# A nanobody against a Veillonellaceae four-helix bundle

The target is a four-helix bundle protein from Veillonellaceae, and the sequence shown may be one domain of it.

Target sequence: MDHKDLIVWQKAILLTQVIYSLTKQFPRDEVFGLTNQIRRAVISVPSNIAEGFNRGSDKEFIYFLKVAKGSAAEVETQLIISKKLNYINDDDVKPALDLYNEIVRMLGTLIIKIEKKLERKADL

The binding site spans two helical stretches, where hydrophobic side chains lie among polar and charged ones. The binder is a 120-residue nanobody (VHH).

Starting design: QVQLQESGGGSVQAGGSLRLSCVASGSFLSILLTDWYRQAPGKQRELVAGIFSNGVTSYGDFVKGRFTISRDNAKNTVYLQMDSLKPEDTAVYYCAAIIRLPSGLIKKYWGHGTQVTVSS

Backbone model:
């Protein structure tokens, strides 16, 4: 019963590794710009999943899962920007975008599952 | 340079079993995640199962305990054991892997696919 048992957390850690690998090819001018921003955003994804899980309340878990989903959308946006600036190509970005899509789907499914759990408790 | 090759597909009667293999070729690869996907005609590709480098596994909801993913690191091979097969399992099955190359770059690779056909 550990947040590391969550598949969505495992995929978020993998996305973090992919983003750090990918951003090594960004121009040095971006070290304090886009590189820093996307790395902070991607770290927040697994961090918020873990924090929500360990708070022990279903309502708090939902809150932090939604924050993680927002951070994931920030990463996607910054990947799109990076492509349009020609810092990365389609083949290099695809593993990150695939993981992003899977993570968002899993977060959405998990949020709905917990909301239904809360509804059943309220009915008892 | 990195190639994934599926094998083990074929035709089987409903209730039967097949074992798919995905072999990764290439020197000094670090495989972070291997997934099996399937795509039936007219349908979107869907995740069947996955195995992370640390051994954590995941399965699509439709699997319902019928399939088992496993890995043999010595052979760079990932297996999908498919039991209790149903006609709706008929599809092309693809392996995909997220791999860290010796350069440090992380890339995703796809196999060519193997046909699985389940007759009623």
């Amino acid at each position: 019963m550990d947040h590391k048992d969550l598949i969505v957390w495992q995929k978020a850690i993998l996305l973090t590794q992919v983003i750090y690998s990918l951003t090594k090819q960004f121009p040095r001018d971006e070290v304090f710009g886009l590189t820093n921003q996307i790395r902070r955003a991607v770290i927040s994804v697994p961090s918020n999943i873990a924090e929500g899980f360990n708070r022990g309340s279903d309502k708090e878990f939902i809150y932090f899962l939604k924050v993680a989903k927002g951070s994931a959308a920030e990463v996607e946006t910054q990947l799109i920007i990076s492509k349009k600036l020609n810092y990365i190509n389609d083949d290099d970005v695809k593993p990150a975008l695939d993981l992003y899509n899977e993570i968002v789907r899993m977060l959405g499914t998990l949020i709905i599952k917990i909301e239904k759990k809360l509804e059943r408790k309220a009915d008892l | 340079q990195v190639q994934l090759q599926e094998s083990g597909g074929g035709s089987v009667q409903a209730g039967g079993s097949l074992r798919l293999s995905c072999v990764a070729s290439g020197s000094f690869l670090s495989i972070l995640l291997t997934d099996w996907y399937r795509q039936a005609p007219g349908k979107q590709r869907e995740l069947v199962a996955g195995i992370f480098s640390n051994g954590v596994t995941s399965y699509g909801d439709f699997v319902k305990g019928r399939f088992t993913i496993s890995r043999d690191n010595a052979k760079n091979t990932v297996y999908l054991q498919m039991d209790s097969l149903k006609p709706e399992d008929t599809a092309v099955y693809y392996c995909a892997a997220i791999i860290r190359l010796p350069s440090g770059l992380i890339k995703k690779y796809w196999g060519h696919g193997t046909q699985v056909t389940v007759s009623s």

Numbering runs sequentially along each chain and follows no antibody scheme. All structures here are computed models, and all binding outcomes are predictions rather than measurements. Each variant is made from the best design so far and compared with it.

## CDR3 and CDR1 near target D92 and L14

K107L replaces a binder CDR3 lysine that forms a salt bridge with target D92. Predicted binding after K107L is worse than that of the starting design. The leucine only grazes target D91, D92 and P95. It probably gives up a charge pair without gaining useful packing on this acidic patch.

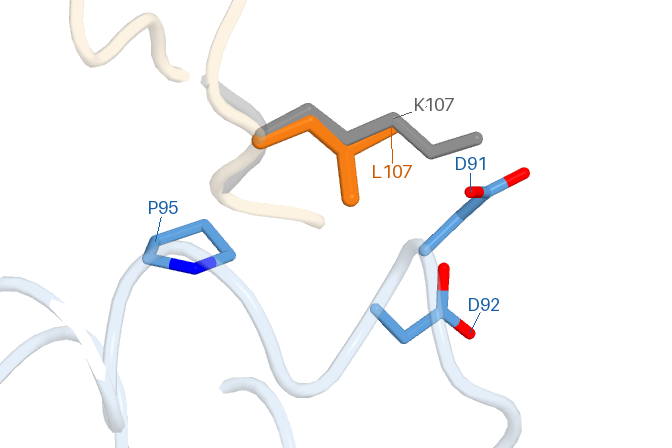
K107L beside target D91, D92 and P95, with the old side chain in gray, the new one in orange and target residues in blue. In every panel, a dashed line is a polar contact in that particular model; the description keeps to bonds found in a majority of the models.

K107H puts histidine in place of the same partner of target D92. Frankly, this variant looks like a large step backward in the prediction. The model cannot place the binder reliably, so the new contacts are unknown. Histidine is shorter than lysine and mostly uncharged, which may make it a poor partner for aspartate.

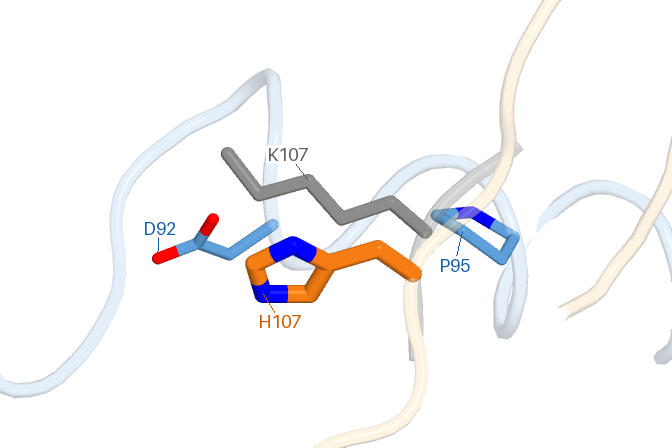
K107H with target D92 and P95.

Here L32Y in CDR1 and I98V in CDR3 are examined together. Both original residues rest on target L14, and binder I98 also reaches target L99. Predicted binding is greatly diminished, and no dependable pose emerges. Tyrosine may crowd the area around L14 or valine may leave a gap, but the effects cannot be separated.

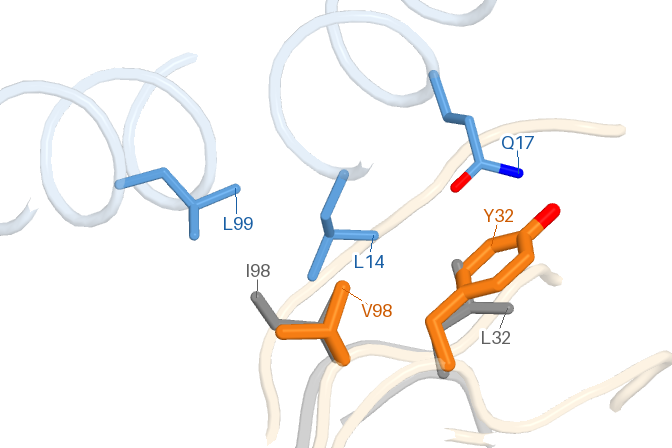
L32Y and I98V with target L14, Q17 and L99.

## CDR2 along target I7, Q10 and K11

F52L changes a CDR2 ring that lies against target I7, Q10 and K11. It comes with L105I, at a CDR3 position that only brushes target S21, Q25 and D92. There is reason to expect that the pair makes binding weaker. Binder L52 packs against Q10 alone, and I105 just skims S21. Losing the ring's broad coverage is a plausible cause, though neither replacement is tested alone.

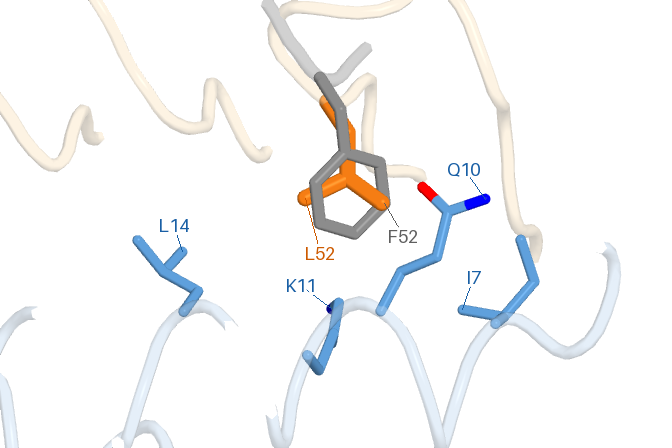
F52L with target I7, Q10, K11 and L14.

N54R and S58N alter two CDR2 residues: N54 hydrogen-bonds to target Q10, and S58 sits against target I7. Modelled binding after these replacements is worse than that of the best design so far. Binder N58 still meets I7, but R54 finds no stable partner. Elsewhere, binder F52 loses its contact with I7, and binder R100 its hydrogen bond to target Q17. The long arginine may fit poorly where a short polar group reaches Q10.

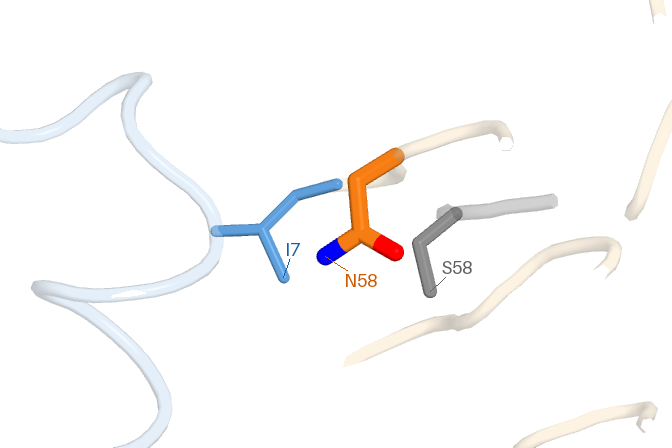
S58N with target I7.

N54T exchanges that same partner of target Q10 for threonine. In the prediction, this variant looks like a wash, and it is not kept. Threonine preserves the hydrogen bond and also packs against Q10, suggesting that either short polar residue serves. Binder Y37, in the framework, loses its hydrogen bond to target E102, while binder D35 no longer sits near that residue's like charge. These changes may offset each other.

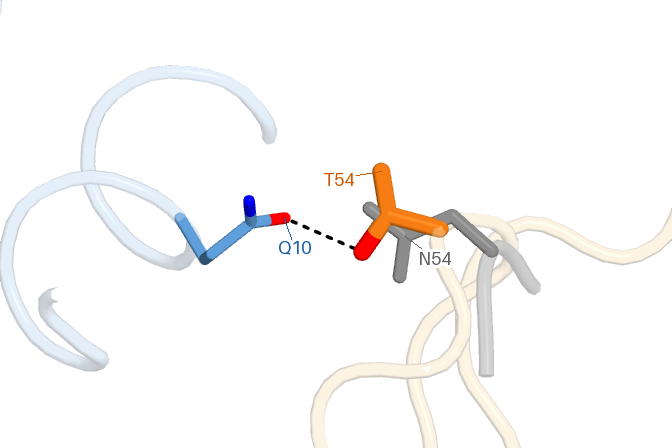
N54T with target Q10.

## CDR1, CDR3 and the helix from target L14 to S21

Here L32D is examined, replacing a CDR1 leucine that leans on target L14. Computed binding is sharply diminished, with no trustworthy pose. Putting a carboxylate against leucine would cost the charge its surrounding water and remove hydrophobic contact, which likely explains the result.

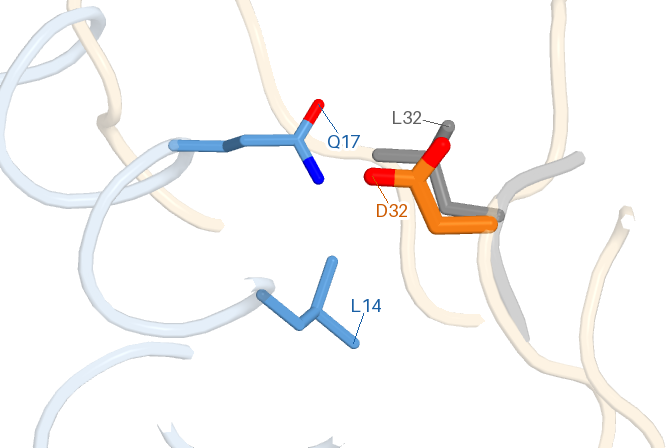
L32D laid onto the earlier design's pose, with target L14 and Q17.

L105E and I106M change neighbors in CDR3. Binder L105 touches the target only lightly, whereas I106 nestles against target Q17, V18 and S21 and makes a backbone hydrogen bond to S21. There is reason to expect much weaker binding from this pair. The complex is too uncertain to read contacts from. The added charge near target D92 could be responsible, as could the swap of a branched side chain for flexible methionine.

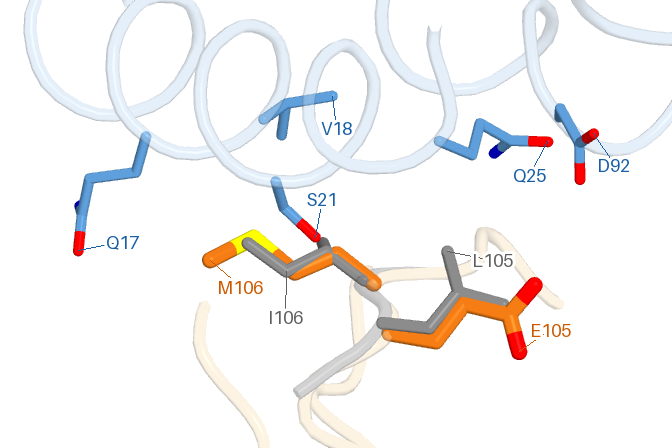
I106M and L105E with target Q17, V18, S21, Q25 and D92.

I106V trims a single carbon from the binder side chain that covers target Q17, V18 and S21. Predicted binding after I106V is far worse than that of the best design so far. The model finds no convincing arrangement. Such a large effect from so small a change suggests that the patch needs the full shape of isoleucine.

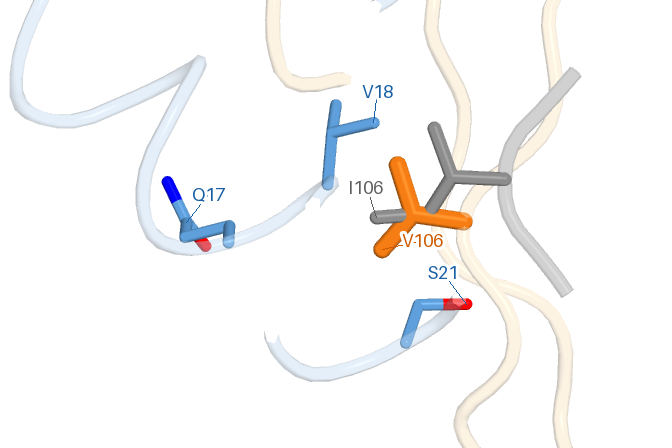
I106V with target Q17, V18 and S21.

L33F enlarges a CDR1 residue in contact with target L14, while I106N puts an amide at the position facing target Q17, V18 and S21. As modelled, this variant looks like a major setback, and its pose is unresolved. Losing the hydrophobic isoleucine would fit the other results at binder position 106, although the phenylalanine may contribute.

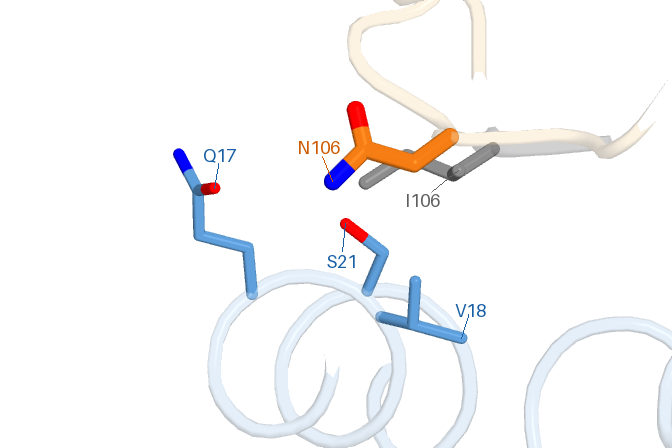
I106N with target Q17, V18 and S21.

Here F28I is examined, still on the starting design, at a CDR1 position with no persistent target contact. Predicted binding is enhanced, and F28I is carried forward. The isoleucine makes no lasting contact either, so the contacts do not explain the gain. An effect on loop shape is one possibility.

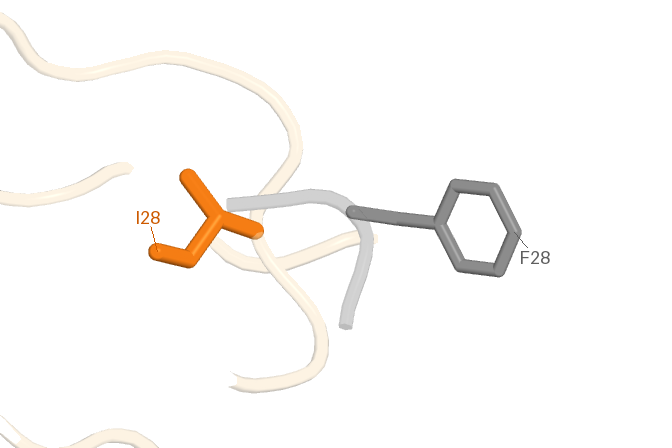
F28I, with no target residue close enough to be drawn.

L32R and R100Q replace a CDR1 leucine touching target L14 and a CDR3 arginine that hydrogen-bonds to target Q17. The pair is expected to make binding far weaker, and it is dropped. No reliable pose is available. As with aspartate, a charge at binder position 32 probably suits L14 poorly, but the loss of R100 may also matter.

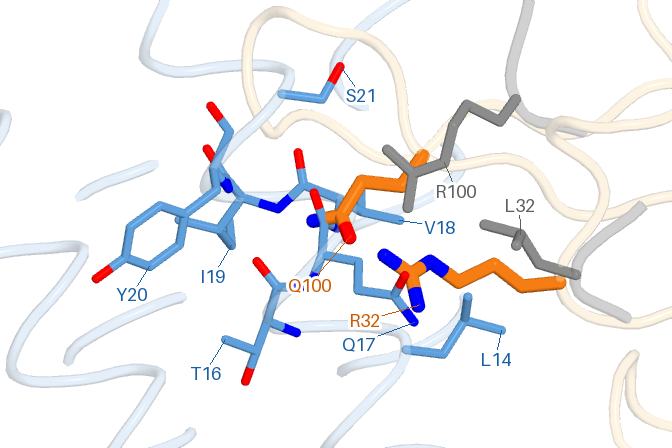
R100Q and L32R laid onto the earlier design's pose, with target L14, T16, Q17, V18, I19, Y20 and S21.

## CDR2 near target I7 and CDR3 near target L99

V56I and S58N change CDR2 residues that lie against target Q10 and I7, respectively. Predicted binding after these replacements is better than with F28I alone, and both are kept. The new residues have the same partners as the old, so the slightly larger side chains may simply fit more closely. S58N also appears in the weaker variant with N54R, and its own contribution remains unknown.

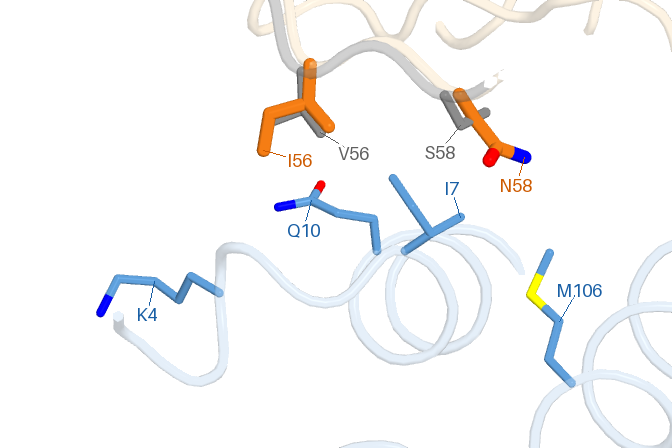
V56I and S58N with target K4, I7, Q10 and M106.

I98V and G104S both fall in CDR3, where I98 spans target L14 and L99, and G104 now makes only glancing contact with target S21. In the model, this variant looks like a step backward, and it is set aside. Binder S104 makes a backbone hydrogen bond to S21, but V98 reaches only L14. Lost packing against L99 may outweigh the added bond.

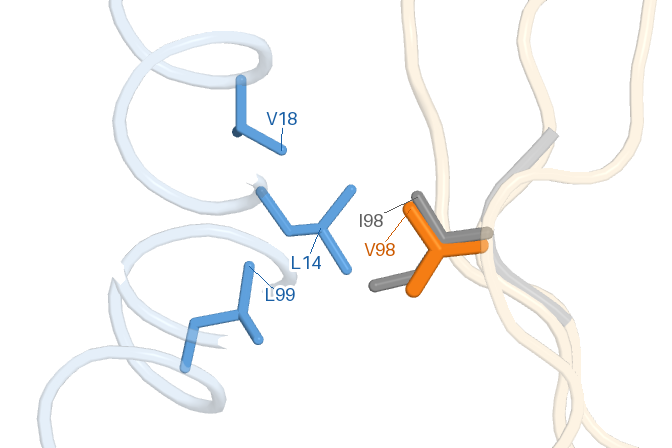
I98V with target L14, V18 and L99.

Here T57L and I98Y are examined. Binder T57 in CDR2 only brushes target I7, while I98 bridges target L14 and L99. Predicted binding is greatly enhanced, and both replacements are kept. Binder Y98 retains L14 and L99, adds packing against target P95 and hydrogen-bonds to the P95 backbone. Binder L57 still only brushes I7. Elsewhere, binder L105 gains contact with target L22, and binder F52 loses I7. The contacts point toward tyrosine, whose ring can cover hydrophobic surface while its hydroxyl offers a hydrogen bond, but no variant separates it from T57L.

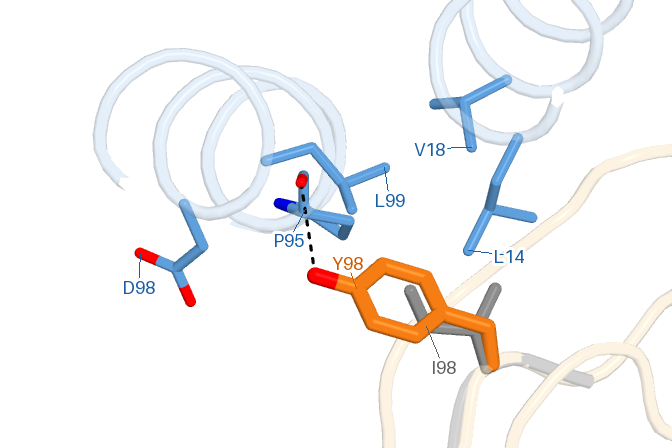
I98Y with target L14, V18, P95, D98 and L99.

## The whole interface

The best design overall carries F28I, V56I, T57L, S58N and I98Y. It is predicted to bind far better than the starting design, with a confidently modelled interface.

Final design: QVQLQESGGGSVQAGGSLRLSCVASGSILSILLTDWYRQAPGKQRELVAGIFSNGILNYGDFVKGRFTISRDNAKNTVYLQMDSLKPEDTAVYYCAAYIRLPSGLIKKYWGHGTQVTVSS

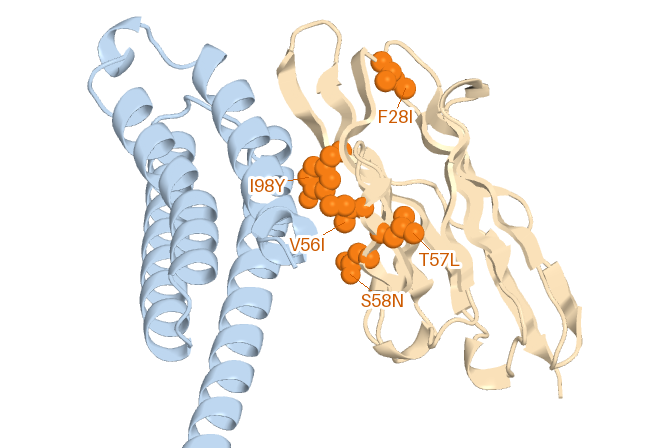
The final complex, with the target in pale blue, the binder in pale orange and side chains that differ from the start as orange spheres.

The predictions favor hydrophobic cover for target L14, supplied by binder L32, L33 and a residue at 98 large enough to reach target L99. Tyrosine fills that role in the best design, alongside L57. Binder position 106 favors isoleucine against target Q17, V18 and S21, and position 28 favors isoleucine over phenylalanine despite lacking steady contact.

Along target I7, Q10 and K11, the favored CDR2 has an aromatic residue at 52, a short hydrogen-bonding residue at 54, and I56 with N58. Polar contacts complete the modelled interface: binder K108 pairs with target D98, binder D35 with target K11, and binder Y37 with target E102, though none of these positions is varied. Lysine is preferred at binder 107, even though its salt bridge is not among the final contacts.

The predictions argue against a charge at binder position 32, any trimming of I106, and leucine or histidine at 107. With less certainty, because the evidence comes from paired replacements, they also disfavor tyrosine at 32, leucine at 52, arginine at 54 and valine at 98.